Mutations in a nanobody designed against Gracilibacillus ComK

The target is the competence protein ComK from Gracilibacillus.

Target sequence: MTKMQKNKPYRITANTLAILPKFDIEYASTIIEMSDQLVRKEKPIDIIKENCLHYGASYEGRRASIIYHLDFQQKTPIPISPEQEIYSFPSKSPAAEDCSWLFVHGITEIKEERGLTAVYLVNGEKLVTGISVHILREQWRRAGVCQLMLRLDSF

Starting nanobody sequence: QVQLVESGGGLVQAGGSLTLSCVASGRTSSIYFMGWFRQAPGKEREFVAAIFTSLGVTNYADSVKGRFTISRDDAKNTVYLQMNSLKPEETAVYYCAAQDTPRDPEKPKNYDYWGQGTQVTVSS

Structure prediction before any mutation:
């Protein structure tokens, strides 16, 4: 029985491109990585929160810092690890069961396709959602501003 | 935790029409796309049509545009594929599929739930 090793927290890295909700009896997340895809029992927000702690500060502390500096009060982008250039943003309210967490480094393009929004990932995968292209582009832009701010003010 | 059951397959003459049905049961409120794929003997499963359940936006393979129509009845959790002007090369097992993640609807690997398939045979 290797419960501890099988239940080790998922570690967000530069290879993590998206964390999607999954509506399954056993699994709550699908994670898209650069060369692989996997499923996890944790909800997407719980993966984000655990990784915030791993990289040195709570989710709520990181959220409060971004609100303080940039006034992004809703759907606040989260710097998971500024040192590794890992910034994530939610596709909608983090409280929603169908909220996805996308990564700034993982996206090449967000555009409208056939009445839906396509999110193109750096590994060639495509996400398709009913969230408007303008909303998702704004969330992506705000996460990029966080990245720029922390590069410029990193000390 | 979603089950899919197809029906409506059968034998039809070239140029004829056929309607396939797919009834979904289980946790259907989490489904992003429902779609139809087909597999002819000796060939790989190929995309036919899909519908984005919450907005009703449809997507078709180029080979069936203008002849096939996908639609959905929310009250019955049922998706239909109306196939008109059928060609002999469209003889295949037709599969209903559903995905509960917001991914490319044209890729079979992105679908988590599959029906048993229904045979469509188009005679010349």
């Amino acid at each position: 029985m290797t419960k501890m090793q099988k239940n080790k927290p998922y570690r967000i890295t530069a290879n993590t491109l998206a964390i999607l909700p999954k509506f399954d009896i056993e699994y709550a997340s699908t994670i898209i990585e650069m060369s692989d895809q996997l499923v996890r029992k944790e909800k997407p927000i719980d993966i984000i929160k655990e990784n915030c702690l791993h990289y040195g500060a709570s989710y709520e502390g990181r959220r409060a810092s971004i609100i303080y500096h940039l006034d992004f009060q809703q759907k606040t982008p989260i710097p998971i690890s500024p040192e590794q250039e890992i910034y994530s943003f939610p596709s909608k309210s983090p409280a929603a069961e169908d909220c996805s967490w996308l990564f700034v480094h993982g996206i090449t393009e967000i555009k409208e396709e056939r009445g839906l929004t396509a999110v193109y990932l750096v590994n060639g995968e495509k996400l398709v959602t009913g969230i408007s292209v303008h909303i998702l582009r704004e969330q992506w832009r705000r996460a990029g501003v966080c990245q720029l701010m922390l590069r410029l003010d990193s000390f | 935790q979603v089950q899919l059951v197809e029906s409506g397959g059968g034998l039809v003459q070239a140029g004829g029409s056929l309607t396939l049905s797919c009834v979904a049961s289980g946790r259907t409120s989490s489904i992003y796309f429902m779609g139809w794929f087909r597999q002819a003997p000796g060939k790989e499963r190929e995309f036919v049509a899909a519908i984005f359940t919450s907005l009703g936006v449809t997507n078709y393979a180029d080979s069936v545009k203008g002849r096939f129509t996908i639609s959905r009845d929310d009250a019955k959790n049922t998706v239909y594929l109306q196939m008109n002007s059928l060609k002999p090369e469209e003889t295949a097992v037709y599969y209903c599929a559903a995905q509960d993640t917001p991914r490319d609807p044209e890729k079979p690997k992105n679908y988590d739930y599959w029906g048993q398939g229904t045979q469509v045979t188009v005679s010349s």

All structures and mutational effects described here are computational predictions, not measurements.

(1) The nanobody mutant Arg27→Tyr, Glu106→Arg ranks far worse than the starting design, which remains the incumbent. Originally, Arg27 in CDR1 has no stable target contact, while Glu106 in CDR3 forms a salt bridge with target Arg114. The mutant cannot be placed reliably. Replacing that bridge with two like charges is a plausible cause, although the mutations are not tested separately.

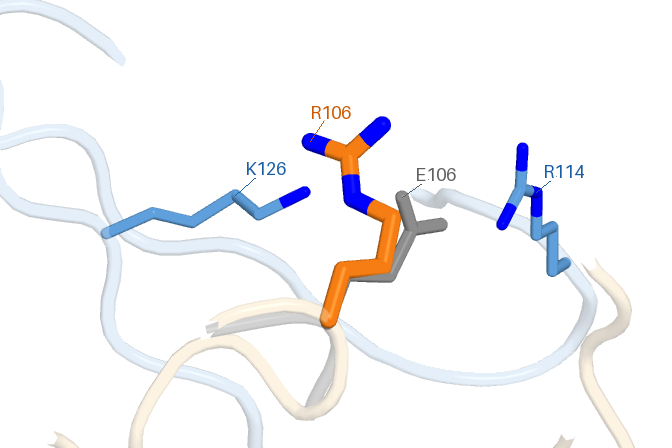
Glu106→Arg near target Arg114 and Lys126, overlaid on the earlier pose, with the old side chain gray, the new one orange and target residues blue. The close-ups each come from a single predicted structure, whose polar contacts are dashed; some don't hold up in repeat predictions, and the text doesn't count them.

(2) With Phe52→Tyr and Asp100→Val, predicted affinity increases, and this mutant becomes the incumbent. In CDR2, Tyr52 retains the packing against target Leu116 and Gly130, adds Thr129, and hydrogen-bonds to the Gly130 backbone. In CDR3, position 100 exchanges a salt bridge with target Lys22 for nonpolar contact with Phe23, which binder Tyr32 now also touches. Either mutation could supply the gain.

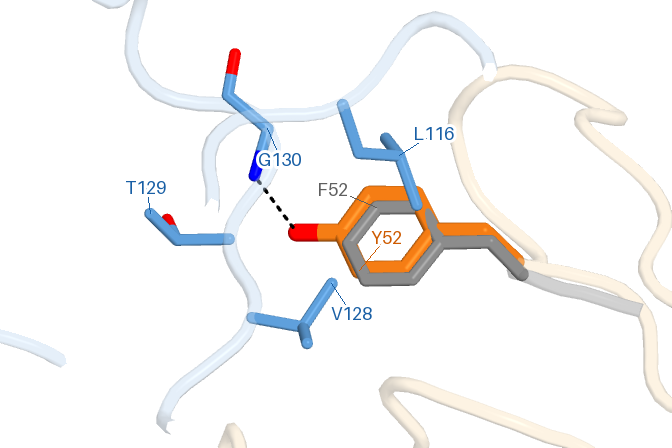
Phe52→Tyr beside target Leu116, Val128, Thr129 and Gly130.

(3) Arg103→Leu is computed to be favorable and is carried forward. This CDR3 position keeps its contact with target Leu20 but gives up Ile32, a hydrogen bond to Gln37 and a salt bridge to Glu125. Nearby, binder Val100 gains a backbone hydrogen bond with target Phe23, and binder Thr101 packs against and hydrogen-bonds to target Thr30. A smaller, uncharged side chain may suit the nonpolar patch and let the loop settle.

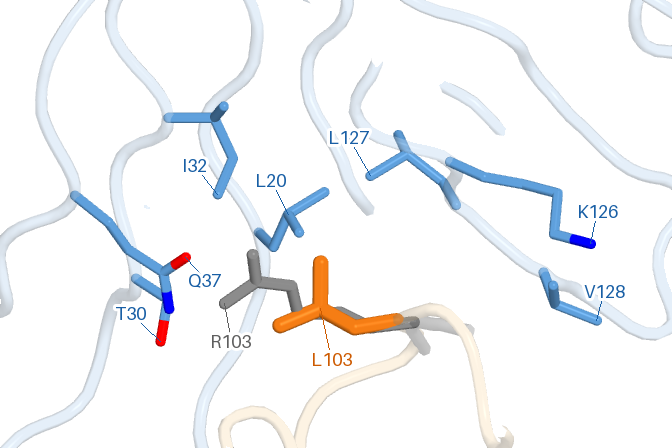
Arg103→Leu among target residues including Leu20, Thr30, Ile32 and Gln37.

(4) The Tyr52→Ser mutant is predicted to bind much more weakly than the incumbent. Serine only grazes target Leu116, losing the packing against Thr129 and Gly130 and the hydrogen bond to the latter's backbone. Binder Leu55 and Val57 pick up contacts, but these apparently cannot replace the ring.

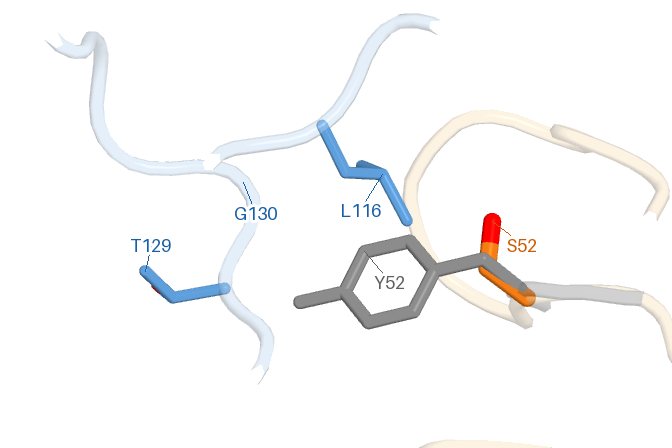
Tyr52→Ser beside target Leu116, Thr129 and Gly130.

(5) Combining Tyr52→Leu with Pro105→Phe leaves the ranking about level, so the incumbent stays. Leu52 makes only marginal contact with target Leu116 and Gly130. In CDR3, where proline touched target Val128 alone, Phe105 also reaches Arg114 and Leu116. The new ring may make up for the one removed by covering part of the same surface.

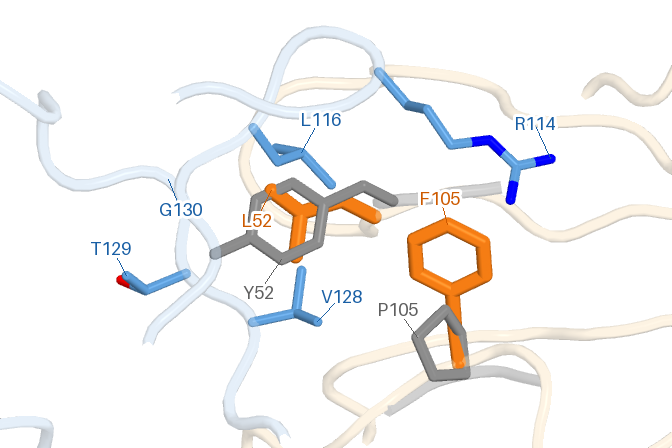
Tyr52→Leu and Pro105→Phe with target Arg114, Leu116 and Val128 through Gly130.

(6) Tyr32→Asn in CDR1 has an essentially neutral predicted effect and is not retained. Packing against target Phe23 gives way to a glancing contact with Val128. The hydrogen bonds from binder Val100 and Thr101 to target Phe23 and Thr30 also disappear, while binder Pro102 gains contact with target Leu20. Neither the ring nor those bonds seem indispensable.

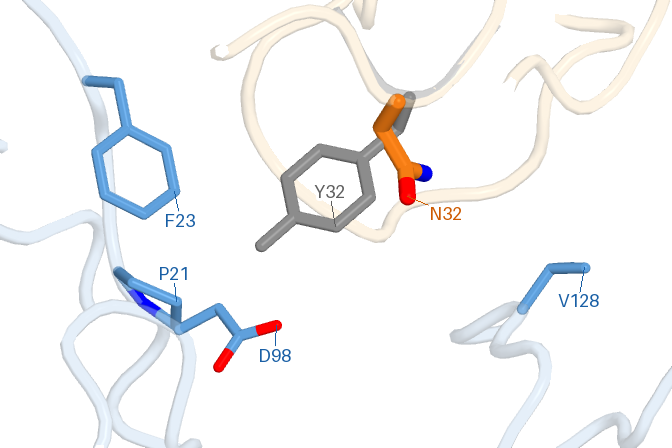
Tyr32→Asn with target Pro21, Phe23, Asp98 and Val128.

(7) Predicted affinity is little changed by Arg27→Val, and the incumbent stands. The arginine only brushes target Phe23 and Asp24, and valine makes no lasting contact, consistent with a peripheral position that has little to lose.

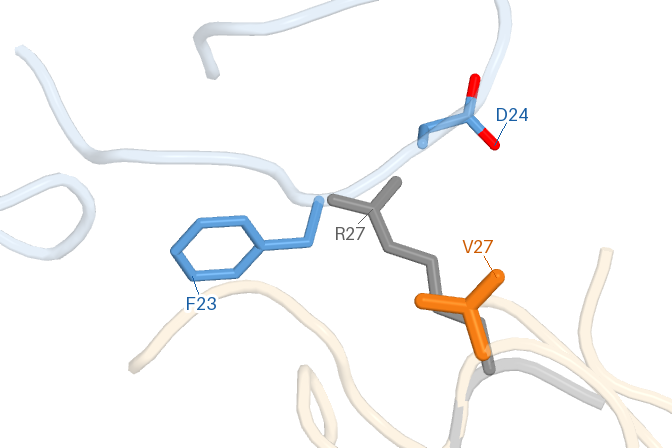
Arg27→Val near target Phe23 and Asp24.

(8) The CDR3 pair Val100→Pro and Tyr113→Lys is computed to be unfavorable. Proline still rests against target Phe23 but, having no amide hydrogen, cannot donate a backbone hydrogen bond, and the bond to Phe23 is lost. Lys113 loses the tyrosine's hydrogen bond to target Asp24. Either loss, or proline's constraint on the loop, could contribute.

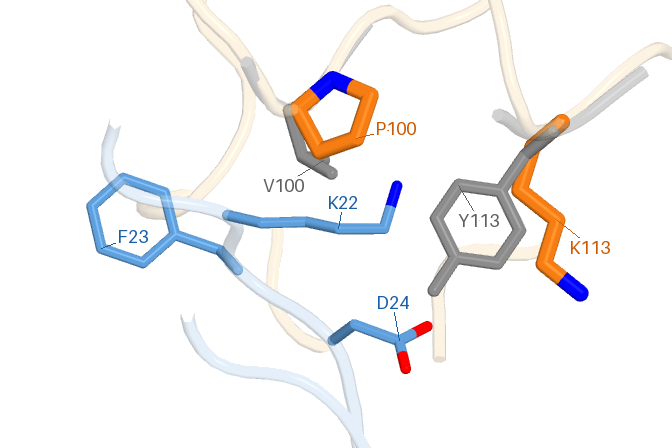
Val100→Pro and Tyr113→Lys with target Lys22, Phe23 and Asp24.

(9) For Leu103→Gly with Pro105→Ala, the predicted effect is strongly negative. In the incumbent, these residues pack against target Leu20 and Val128, respectively; the mutant yields no dependable binding geometry. Both mutations remove nonpolar surface and free the backbone, which may leave CDR3 too flexible to hold its shape.

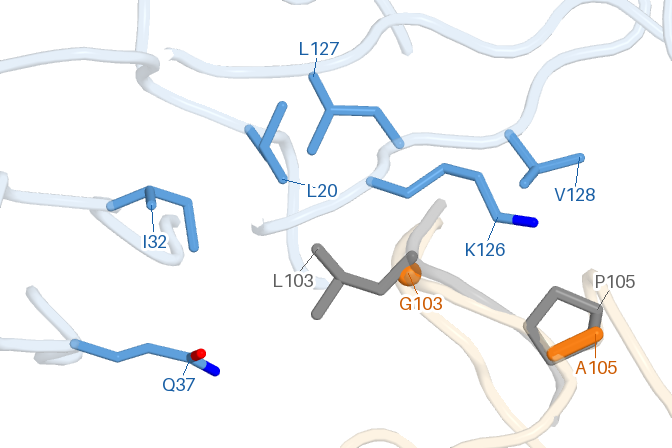
Leu103→Gly and Pro105→Ala overlaid on the earlier pose, near target residues including Leu20, Ile32 and Val128.

(10) Predicted affinity decreases sharply with Ser30→Glu and Val100→Glu. Glu30 in CDR1 maintains contact with target Phe23, but Glu100 loses valine's packing and backbone bond there, only skimming Pro21, Phe23 and Asp24. Binder Tyr32, Thr101 and Tyr113 each lose an interaction as well. Two carboxylates are probably costly to strip of water beside an aromatic ring, though their separate shares are unknown.

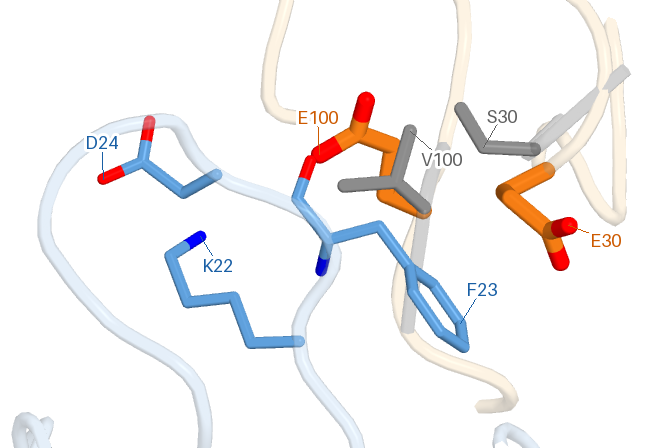
Val100→Glu and Ser30→Glu around target Lys22, Phe23 and Asp24.

(11) The CDR3 mutant Pro102→Tyr, Asp104→Glu ranks worse. Both positions preserve their backbone hydrogen bonds, to target Val128 and Lys126 respectively. Tyr102 adds contact with target Asp98, and Glu104 adds a salt bridge with target Lys126. Contacts elsewhere are both gained and lost, so they offer no clear explanation for the decline.

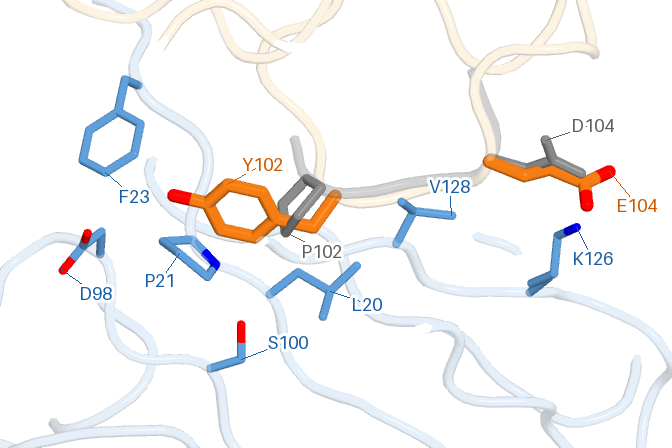
Pro102→Tyr and Asp104→Glu with target residues including Pro21, Asp98, Lys126 and Val128.

(12) Together, Thr101→Ser and Asp104→Val are computed to be highly unfavorable. Ser101 keeps the hydrogen bond to target Thr30 and adds one to the Pro21 backbone, but loses threonine's packing against Leu20 and Thr30. Val104 still touches target Lys126 without the backbone bond. Binder Phe33 and Pro105 also lose packing, suggesting that the pair disturbs how CDR3 and its neighbors sit on the target's strands.

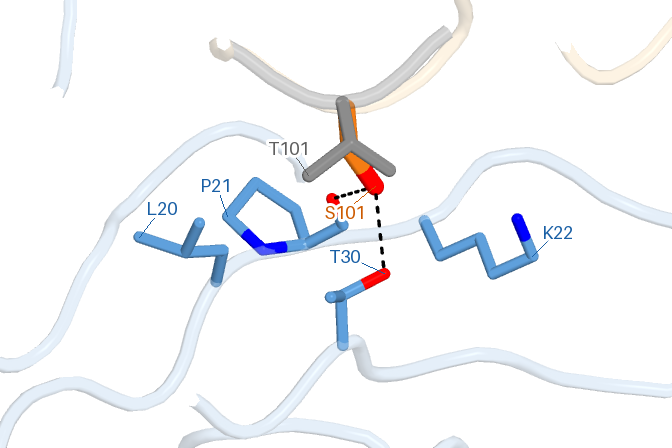
Thr101→Ser beside target Leu20, Pro21, Lys22 and Thr30.

(13) Leu103→Met ranks on a par with the incumbent, and leucine is kept. Methionine touches target Ile32 as well as Leu20, while the backbone bond between binder Val100 and target Phe23 is lost. Either hydrophobic side chain appears adequate for this patch.

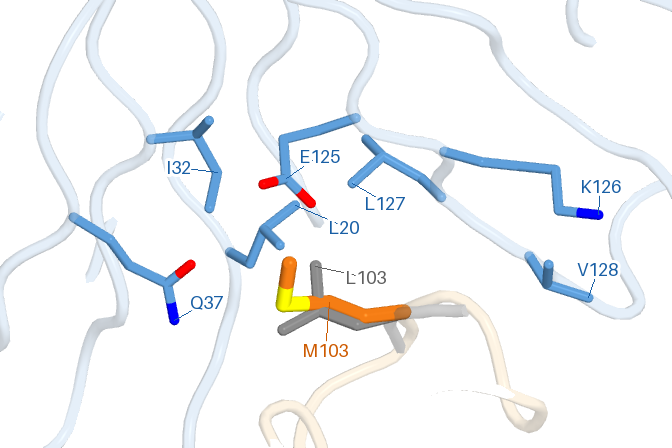
Leu103→Met among target residues including Leu20, Ile32 and Gln37.

(14) A mutant carrying Phe33→Tyr and Tyr113→Asn is predicted to bind more weakly. In CDR1, Phe33 spans target Leu116 and Val128, whereas Tyr33 retains only Val128, which binder Pro105 no longer packs against. Asn113 loses the hydrogen bond to target Asp24. The added hydroxyl at 33 may fit poorly on this nonpolar surface, but the mutant does not isolate it.

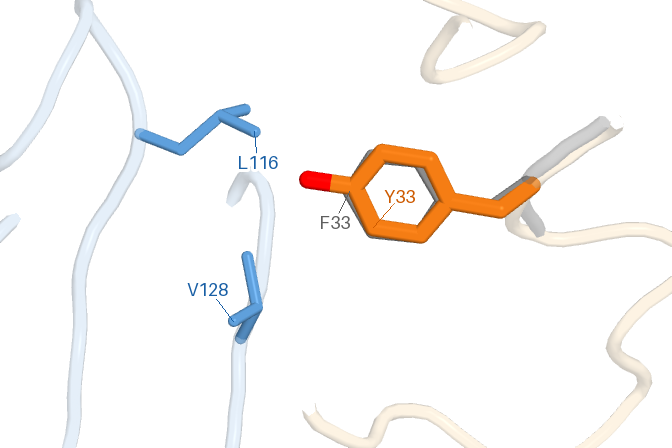
Phe33→Tyr against target Leu116 and Val128.

(15) The predicted effect of Ser30→Ile with Tyr113→Asn is positive, and both mutations pass into the new incumbent. Ile30 contacts target Phe23 as serine did, but offers more nonpolar surface, while Asn113 again lacks the bond to target Asp24. Binder Arg27 now packs against target Ile25, and binder Thr101 hydrogen-bonds to the backbone of target Pro21. Better coverage of Phe23 is a plausible, unisolated explanation. The result also points suspicion toward Tyr33 in the preceding mutant.

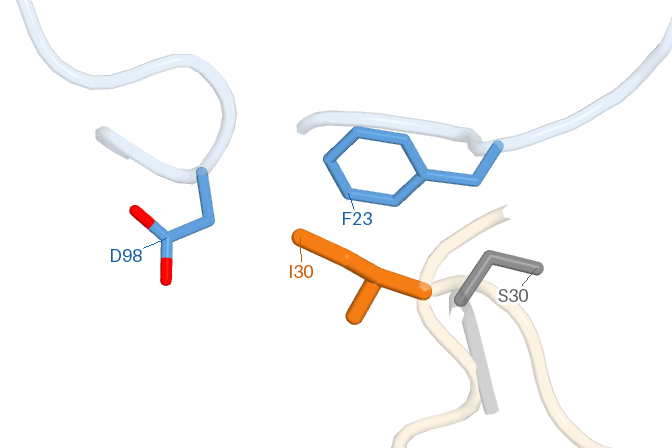
Ser30→Ile with target Phe23 and Asp98.

(16) Val100→Ala decreases predicted affinity. Alanine keeps both the backbone bond and the packing with target Phe23, so no lost interaction accounts for the result. Valine's two additional methyl groups presumably cover the ring more fully.

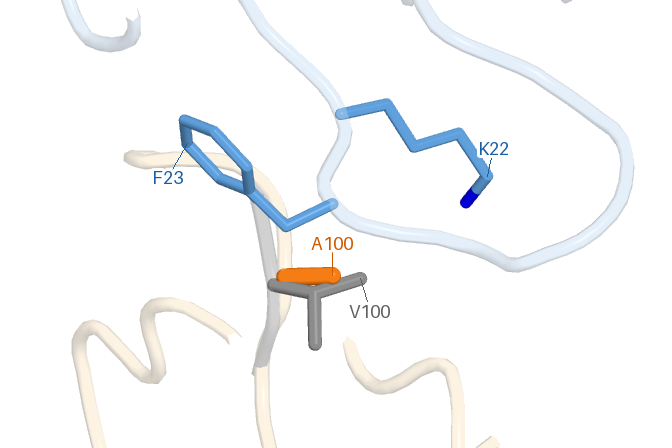
Val100→Ala beside target Lys22 and Phe23.

(17) Tyr52→Asp with Pro105→Tyr is computed to be roughly neutral, leaving the incumbent in place. Asp52 retains packing only against target Leu116, and Tyr105 touches target Val128 as proline did. Binder Leu55 takes up contact with target Gly130, and binder Asn59 hydrogen-bonds to the backbone of target Arg114. As in mutant 5, an aromatic residue at 105 may offset the loss of Tyr52.

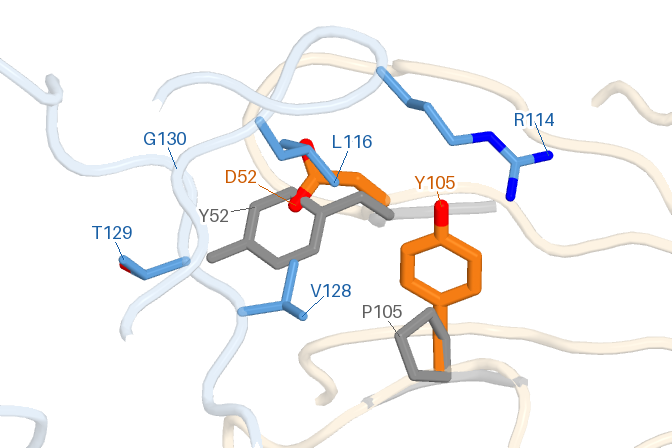
Tyr52→Asp and Pro105→Tyr with target Arg114, Leu116 and Val128 through Gly130.

(18) The Leu55→Ile, Val100→Asp mutant ranks far worse. Position 55 in CDR2 has little target contact with either side chain. Asp100 restores the salt bridge to target Lys22 and still contacts Phe23, but binder Thr101 and Pro102 lose their interactions with target Pro21. Read alongside mutants 2 and 10, this suggests that a carboxylate at 100 costs more than a salt bridge repays.

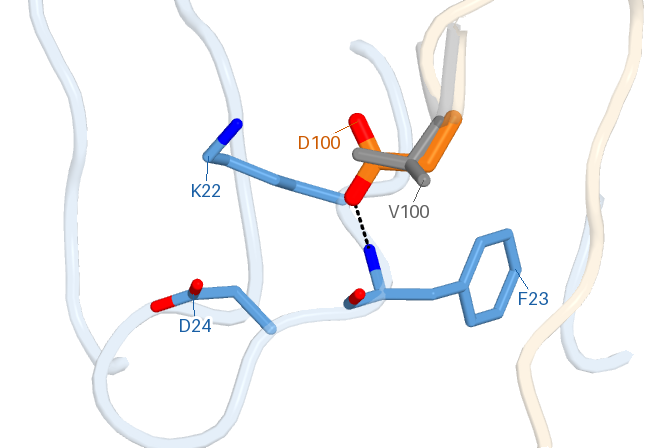
Val100→Asp beside target Lys22, Phe23 and Asp24.

The best design is mutant 15, which ranks far better than the start and has a confidently predicted interface. It carries Ser30→Ile, Phe52→Tyr, Asp100→Val, Arg103→Leu and Tyr113→Asn.

Final sequence: QVQLVESGGGLVQAGGSLTLSCVASGRTSIIYFMGWFRQAPGKEREFVAAIYTSLGVTNYADSVKGRFTISRDDAKNTVYLQMNSLKPEETAVYYCAAQVTPLDPEKPKNYDNWGQGTQVTVSS

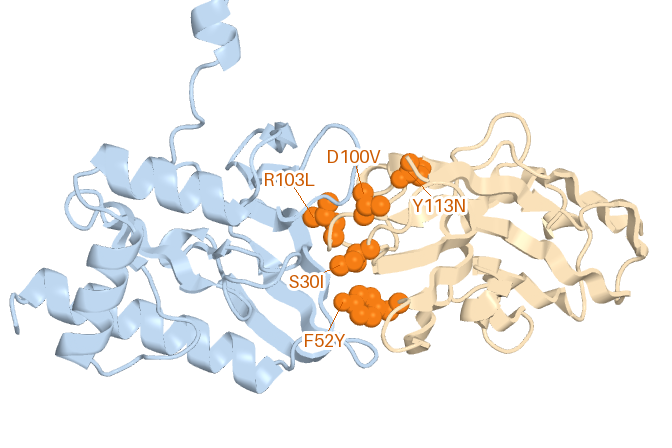
The final complex, with the target pale blue, the binder pale orange and side chains that differ from the start as orange spheres.

The predictions favor a binder that covers three nonpolar patches on ComK. Target Phe23 is best met by valine at binder position 100, probably helped by isoleucine at 30. Target Leu20 suits leucine or methionine at binder position 103, alongside Thr101. The target surface around Leu116, Val128 and Gly130 takes binder Phe33, Tyr52 and Pro105, with loss of Tyr52 tolerated only in mutants that also have an aromatic residue at 105.

The favored design also preserves backbone hydrogen bonds from binder Pro102 and Asp104 to target Val128 and Lys126, and salt bridges from binder Glu106, Lys109 and Asp112 to target Arg114, Glu125 and Lys22, respectively. Binder positions 27, 32 and 113 appear more permissive.

Single mutations argue against serine at 52, alanine at 100 and arginine at 103. Paired mutations argue, less directly, against acids or proline at 100, tyrosine at 33, charge reversal at 106, replacing residues 101, 102 and 104, and trimming 103 and 105 together. At this site, the predictions generally favor well-fitted nonpolar packing over an additional salt bridge.